# Side-chain swaps in a nanobody against a DJ-1/PfpI family protein

The starting design was a 117-residue nanobody set against a DJ-1/PfpI family protein from Actinomycetes, mainly through its CDR2 loop. Every structure and outcome here was computed, and no binding was measured.

Target sequence: MNLRRRQAMEGDWEHAEVFDVDVPVADANADDYDMLVLPGGTLNADSLRLDADASKLVEAFFAADKPVAAICHAPWILAQTGLAKGRKLTSYESIKVDMQNAGAAWEDSELVVDGNLITSRNPGDLEVFNAALIEALSK

Starting nanobody: EVQLVESGGGLVQPGGSLRLSCVGSGRLSDYYYMGWYRQAPGQEPEFLARIIDTGFEYYADSVKGRFTISRDLAKSTVYLQMDYLKPEDTAVYYCNARLFGSREDAWGQGTQVTVSS

This is the structural model for those sequences.
């Protein structure tokens, strides 16, 4: 899980797995950050969607109407929390049916933006995904 | 068209409590979120609290610990419980909501809250 303060996310979509975070997820407060970026990785996304503190943080960003960006398998947590209901999104293809069953309007597009929610399918979409993150932070 | 109707405003003494209600014309399942703002004369509107469709509650720092948002799904109603009221809480209080698929909020007409001795 990756938190940003008025800075564009650049580089690899697995960037958050390399850096030590200053704040544990349990102690993170959505009010202190401008955007939440959920990196991909099947095992990472599968673990993250079972983490109650991560779920609370994602819900807090949605309730604050702040940008949430998720790529590849990362959208899985939105199905887990119920946040996918009524939303337009994309994801890695292997979880398409999960997202649809959770009530999302899934699209096969390199980028889907629905209000605060920014999603992409896979690492081939990273350029468009990263450009969308920069645009969302410039607001 | 969504209609939101606030009620429960009035005059209350400092330190007192008040509960505002907001009835929506649709089913609460149609709403992505409902929330509360307030505006004092000559000031910008201030966000207070929001509840999203999952039930998650979000509060402005200025009212955390004093105000509580809640909902009654059967009545399509959202509430704002306000405790430990101060003269600075005097304002017109507005309910707002956003439906799934909408890019714009709907707003109620407002209800006056006055905190005075």
């Amino acid at each position: 899980m990756n938190l940003r303060r008025r800075q564009a996310m650049e580089g690899d979509w697995e960037h958050a797995e390399v850096f030590d975070v200053d704040v544990p997820v349990a102690d993170a407060n959505a009010d202190d950050y401008d955007m939440l970026v959920l990196p991909g990785g099947t095992l990472n996304a599968d673990s993250l969607r079972l983490d109650a503190d991560a779920s609370k943080l994602v819900e807090a960003f949605f309730a604050a109407d702040k940008p949430v960006a998720a790529i590849c398998h990362a959208p899985w947590i939105l199905a887990q929390t119920g946040l996918a209901k009524g939303r337009k999104l994309t994801s890695y293809e292997s979880i398409k049916v999960d997202m649809q069953n959770a009530g999302a309007a899934w699209e096969d597009s390199e980028l889907v933006v629905d209000g605060n929610l920014i999603t992409s399918r896979n690492p081939g979409d990273l350029e468009v995904f990263n450009a969308a993150l920069i645009e969302a932070l410039s607001k | 068209e969504v209609q939101l109707v606030e009620s429960g405003g009035g005059l209350v003494q400092p330190g007192g409590s008040l509960r505002l209600s907001c009835v929506g014309s649709g089913r609460l399942s149609d709403y992505y979120y409902m929330g509360w703002y307030r505006q004092a004369p000559g000031q910008e509107p201030e966000f207070l609290a929001r509840i999203i469709d999952t039930g998650f509650e979000y509060y402005a720092d200025s009212v955390k610990g004093r105000f509580t948002i809640s909902r009654d799904l059967a009545k399509s109603t959202v509430y704002l419980q306000m405790d430990y009221l101060k003269p600075e809480d005097t304002a017109v209080y507005y309910c707002n909501a956003r439906l799934f698929g909408s890019r714009e909020d709907a707003w109620g007409q407002g209800t006056q809250v006055t905190v005075s001795s």

Residues are numbered sequentially along each chain, not by an antibody scheme. In CDR2, the binder's Ile52, Phe56 and Tyr58 lay against a target helix spanning Lys56 to Ala64, while Arg50, Thr54 and Tyr58 hydrogen-bonded to the Ala63 backbone, Glu59 and Asp31, respectively. CDR3 met the target's loops, with Arg98 salt-bridged to Asp65 and Phe100 resting on Lys85 and Gly86. A script chose the swaps, all in the binder, and each candidate was built from and compared with the running best.

## 1. Positions 32 and 98

Swapping tyrosine 32 to glutamine and arginine 98 to lysine put the candidate ahead in the prediction, making it the running best. In CDR1, Tyr32 had hydrogen-bonded to the target's Arg87 and Phe62 backbone; glutamine only leaned on Arg87. Lys98 lost the salt bridge to Asp65. The binder's Ile52 gained contact with Phe62, but the contacts do not readily explain the improvement.

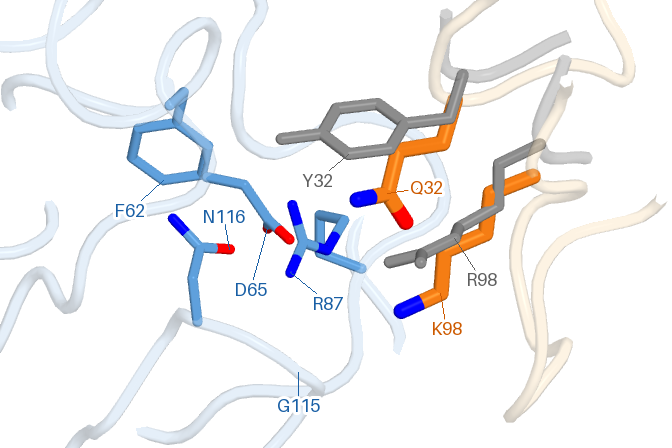
Tyrosine 32 to glutamine and arginine 98 to lysine, with old side chains in gray, new ones in orange and target residues, including Phe62, Asp65 and Arg87, in blue. Only one of the repeated predictions is pictured each time, with dashes for its possible hydrogen bonds; the text goes by what most predictions agree on, which may be fewer bonds.

## 2. Positions 56 and 58

With phenylalanine 56 to tyrosine and tyrosine 58 to arginine, binding was predicted to tighten, and both swaps were kept. Tyr56 covered the target's Glu59, Ala60 and Ala63 as before. Arg58 replaced the hydrogen bond to Asp31 with a salt bridge while still lying along Ala63 and Ala64. That charge pairing plausibly helped, though the swaps were not separated.

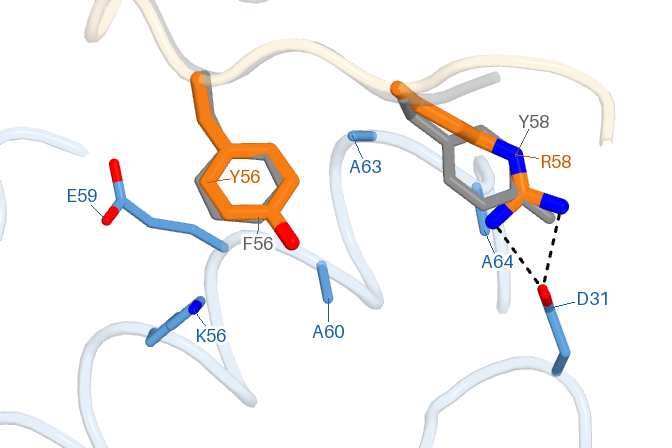
Phenylalanine 56 to tyrosine and tyrosine 58 to arginine, beside target Asp31, Glu59 and Ala63.

## 3. Position 58

Arginine 58 to leucine came out behind in the prediction and was dropped. Leucine still touched the target's Ala63 and Ala64 but could not pair with Asp31, and the binder's Ile52 lost contact with Glu59. This single swap suggested that arginine's charged tip mattered beyond its nonpolar stem.

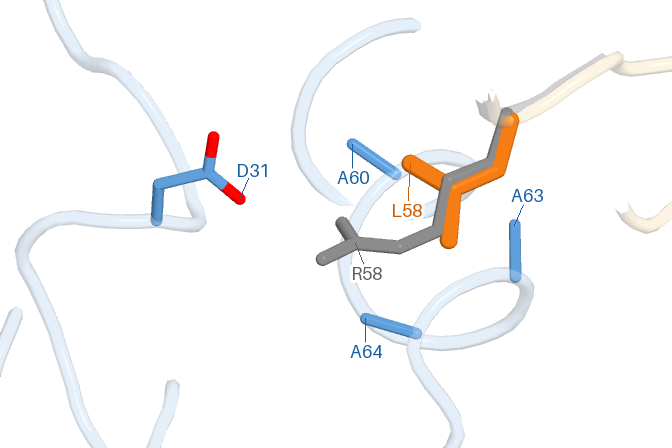
Arginine 58 to leucine, near target Asp31, Ala63 and Ala64.

## 4. Positions 54 and 58

Threonine 54 to asparagine with arginine 58 to phenylalanine fell far behind in the prediction. The model could not place this binder reliably, so its contacts were unknown. Thr54 had hydrogen-bonded to the target's Glu59 and nestled against Gly82 and Leu83, while phenylalanine had no charge to offer Asp31. Either swap could have been responsible.

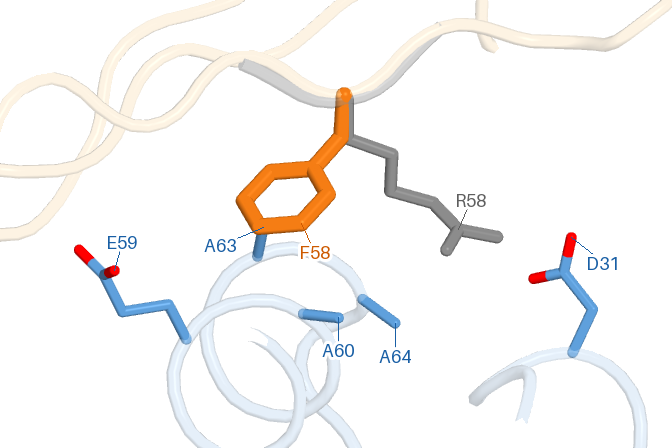
Arginine 58 to phenylalanine, overlaid on the earlier pose near target Asp31, Ala63 and Ala64.

## 5. Positions 29 and 50

The candidate carrying serine 29 to tryptophan and arginine 50 to methionine was predicted to bind far more weakly. Its position on the target was uncertain. Ser29 had only grazed the target's Lys85, whereas Arg50 had hydrogen-bonded to the Ala63 backbone, which methionine's side chain cannot do in the same way. Tryptophan's bulk may also have interfered.

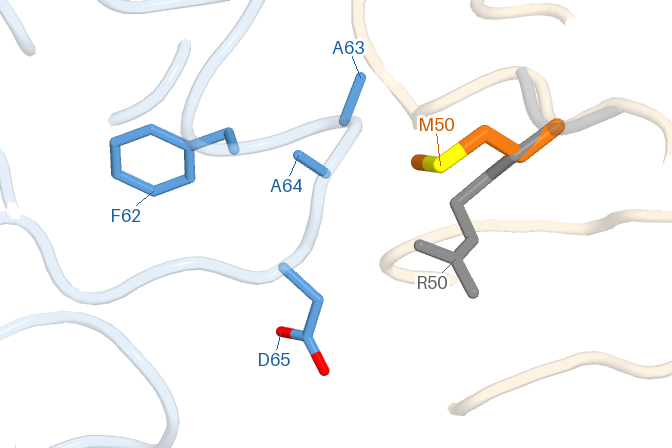
Arginine 50 to methionine, overlaid on the earlier pose near target Ala63 and Asp65.

## 6. Positions 54 and 58

Threonine 54 to arginine plus arginine 58 to isoleucine also came out far behind in the prediction. No trustworthy binding arrangement emerged. Isoleucine could not form the salt bridge to the target's Asp31, and arginine may have been too long for threonine's niche between Glu59 and Leu83.

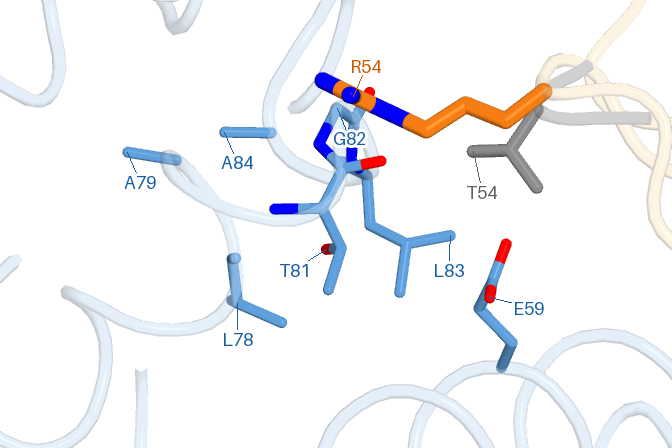
Threonine 54 to arginine, overlaid on the earlier pose near target Glu59, Gly82 and Leu83.

## 7. Position 53

Aspartate 53 to asparagine was predicted to bind more tightly and became the running best. Aspartate had merely brushed the target's Gly82, Leu83 and Lys85; asparagine hydrogen-bonded to the Gly82 backbone. Its amide can donate to a backbone carbonyl, as a charged carboxylate cannot, which probably explained the gain.

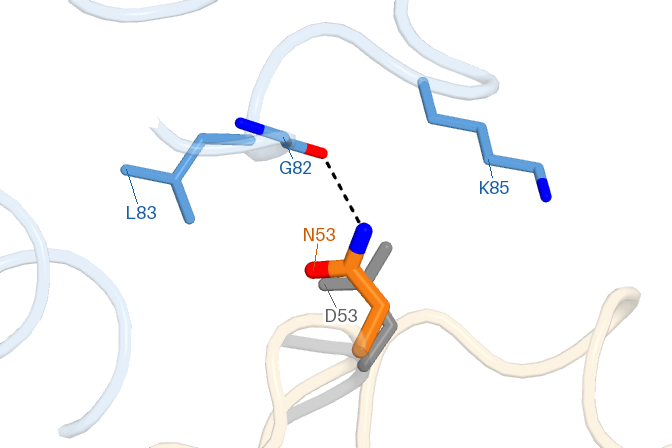
Aspartate 53 to asparagine, beside target Gly82, Leu83 and Lys85.

## 8. Positions 33 and 98

Tyrosine 33 to phenylalanine and lysine 98 to arginine together came out ahead in the prediction and were carried forward. Either ring at position 33 only skimmed the target's Asp65. Lys98 had made no lasting contact, but the restored arginine regained its salt bridge to Asp65. That was the likelier source of the gain, although neither swap was tested alone.

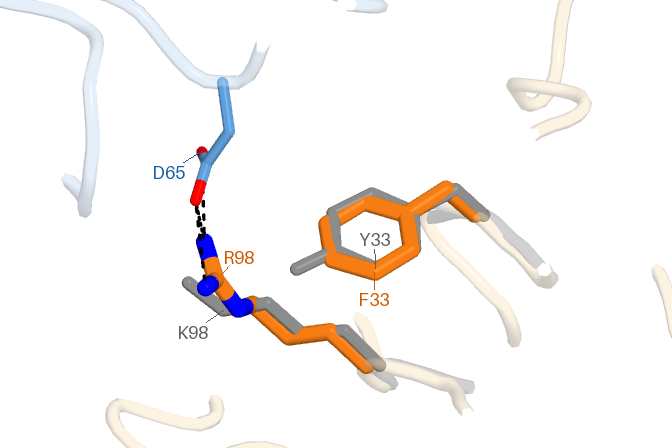
Tyrosine 33 to phenylalanine and lysine 98 to arginine, near target Asp65.

## 9. Positions 33 and 56

After phenylalanine 33 to aspartate and tyrosine 56 to histidine, predicted binding was much weaker. The binder shifted, and Asp33 made no stable contact, perhaps because the target's Asp65 repelled it. The smaller His56 kept Glu59 and Ala60 but lost Ala63, against which the binder's Arg50 also stopped packing.

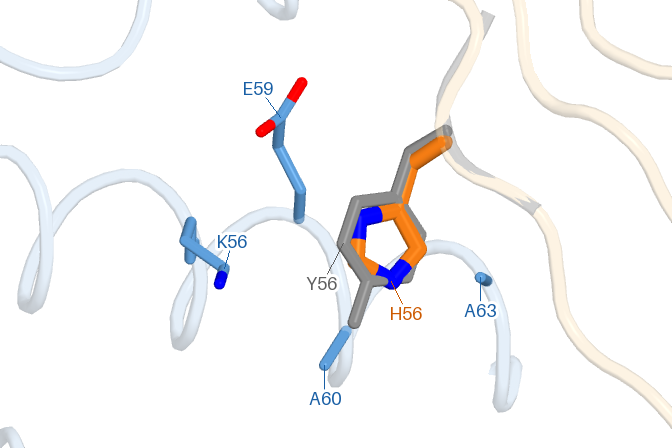
Tyrosine 56 to histidine, beside target Glu59, Ala60 and Ala63.

## 10. Positions 58 and 100

Arginine 58 to tyrosine with phenylalanine 100 to isoleucine finished far behind in the prediction. Tyr58 offered the target's Asp31 a hydrogen bond in place of a salt bridge, Ile100 no longer reached Arg87 as the ring had, and the binder's Thr54 lost Gly82. New bonds from binder Ser29 and Lys64, to target Lys85 and Asp31 respectively, evidently did not compensate.

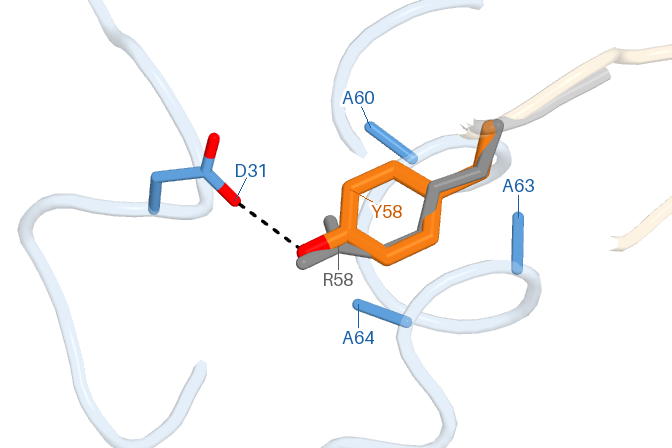
Arginine 58 to tyrosine, near target Asp31, Ala63 and Ala64.

## 11. Positions 29 and 53

Serine 29 to tyrosine and asparagine 53 to threonine gave a candidate predicted to bind more weakly. Neither residue at position 29 held the target steadily. The shorter Thr53 lost the hydrogen bond to the target's Gly82 backbone, and its neighbor Thr54 lost contact with the same glycine, making position 53 the more likely cause.

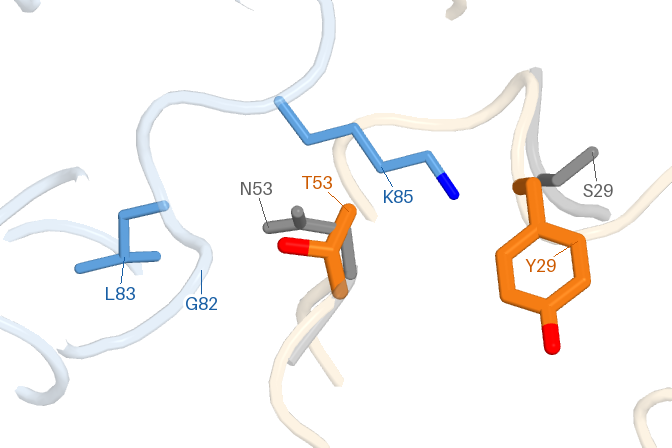
Serine 29 to tyrosine and asparagine 53 to threonine, with target Gly82, Leu83 and Lys85.

## 12. Positions 33 and 50

The prediction placed phenylalanine 33 to leucine with arginine 50 to lysine far behind the running best. Lys50 preserved arginine's contacts with the target's Ala63, and Leu33 gave up only a faint touch on Asp65. Elsewhere, however, the binder's Ile52 lost Phe62, Arg98 lost its salt bridge and Phe100 lost Arg87. The replaced residues may have supported neighboring side chains.

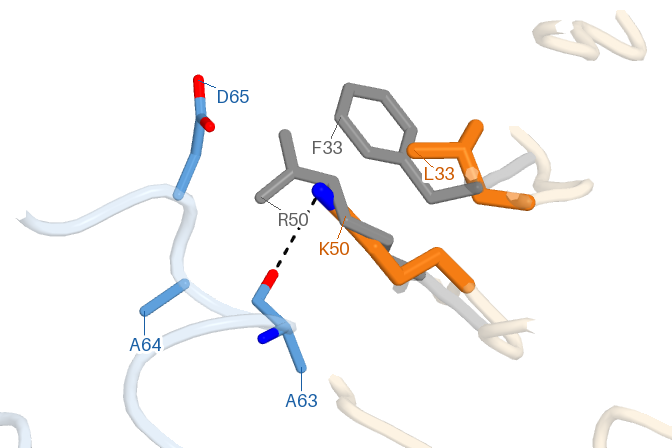
Phenylalanine 33 to leucine and arginine 50 to lysine, near target Ala63 and Asp65.

## 13. Positions 50 and 100

Arginine 50 to lysine, now with phenylalanine 100 to tyrosine, was again predicted to bind much more weakly. Tyr100 kept the target's Lys85 and Gly86 but lost Arg87. Lys50 still held Ala63, yet the binder's Ile52 once more lost Phe62. The repeat hinted that lysine was a poor substitute, though it was never tried alone.

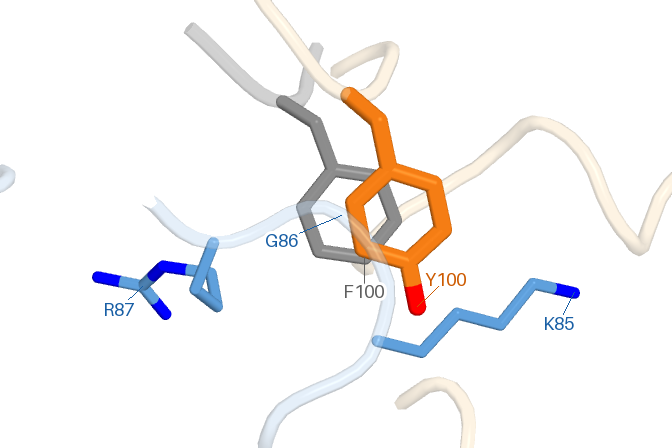
Phenylalanine 100 to tyrosine, beside target Lys85, Gly86 and Arg87.

## 14. Position 54

On its own, threonine 54 to lysine came out far behind in the prediction. Lysine formed a salt bridge with the target's Glu59 and touched Ser55, but it left Gly82 and Leu83, and the binder sat differently. A compact fit apparently mattered more here than complementary charge.

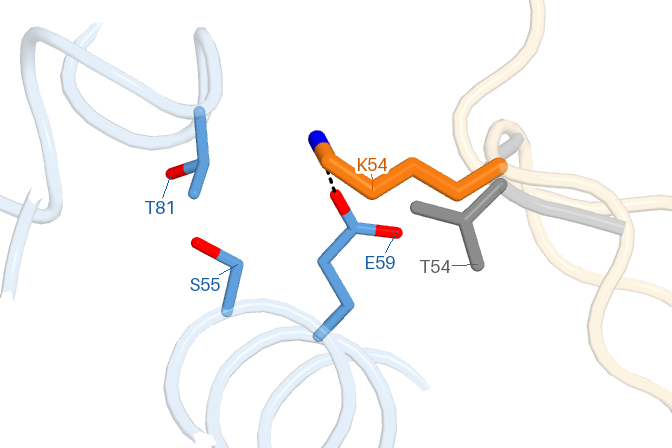
Threonine 54 to lysine, with the old binder overlaid on the new pose near target Ser55, Glu59 and Thr81.

## 15. Positions 32 and 58

Predicted binding weakened sharply with glutamine 32 to tyrosine and arginine 58 to leucine. Gln32 had lightly touched the target's Arg87 and Asn116; tyrosine lay against Phe62 and hydrogen-bonded to its backbone. Leu58 again forfeited the Asp31 salt bridge, while the binder's Arg50 and Ile52 stopped packing against Ala63 and Phe62, respectively. Tyr32 may have competed with Ile52 for Phe62.

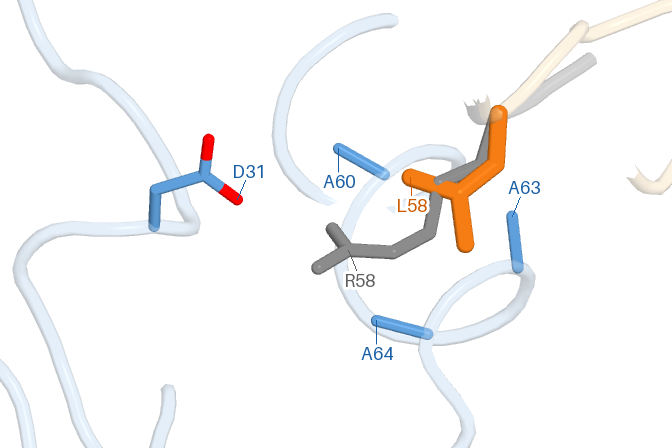
Arginine 58 to leucine, near target Asp31, Ala60, Ala63 and Ala64.

## 16. Positions 53 and 98

Asparagine 53 to lysine with arginine 98 to tyrosine landed far behind in the prediction. The model found no dependable placement. The swaps removed the side chains that had bonded to the target's Gly82 backbone and Asp65, and their separate costs were unknown.

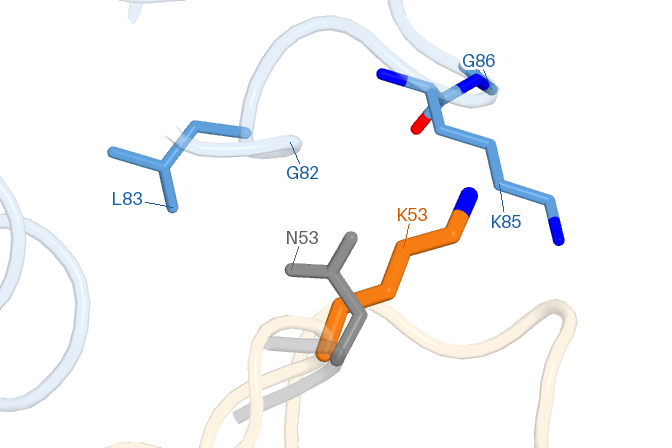
Asparagine 53 to lysine, overlaid on the earlier pose near target Gly82 and Lys85.

## The final design and what the predictions favored

Candidate 8 was the best overall, with a confidently modelled interface, and was predicted to bind far more tightly than the start. It carried Gln32, Phe33, Asn53, Tyr56 and Arg58, with the original Arg98 restored.

Final nanobody: EVQLVESGGGLVQPGGSLRLSCVGSGRLSDYQFMGWYRQAPGQEPEFLARIINTGYERYADSVKGRFTISRDLAKSTVYLQMDYLKPEDTAVYYCNARLFGSREDAWGQGTQVTVSS

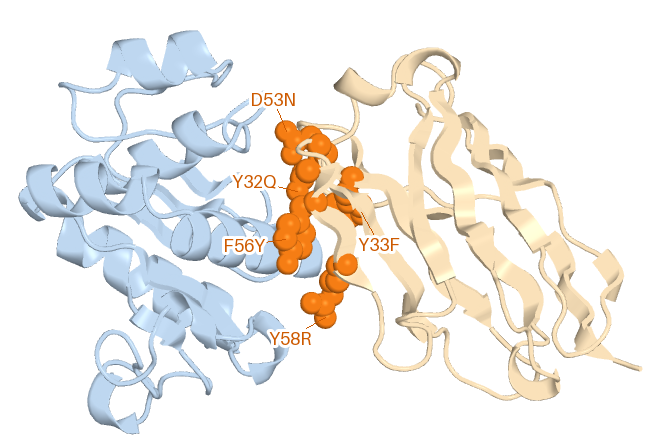
The final complex, with the target in pale blue, the binder in pale orange and side chains that differ from the start as orange spheres.

The predictions favored a binder that covered the helical patch around the target's Ala63 with Ile52 and a large aromatic ring at position 56. Around it, they favored arginines at binder positions 58, 98 and 50, facing the target's Asp31, Asp65 and Ala63 backbone, respectively. The target's loop from Gly82 to Arg87 suited a hydrogen-bond-donating asparagine at 53, a compact threonine at 54 and phenylalanine at 100.

Single swaps argued most directly against leucine at 58, lysine at 54 and aspartate at 53. Paired swaps cautioned, less firmly, against replacing Arg50 or Phe100, even with similar residues, and against losing the ring at 33. New contacts did not reliably improve predicted binding when they came at the expense of existing packing.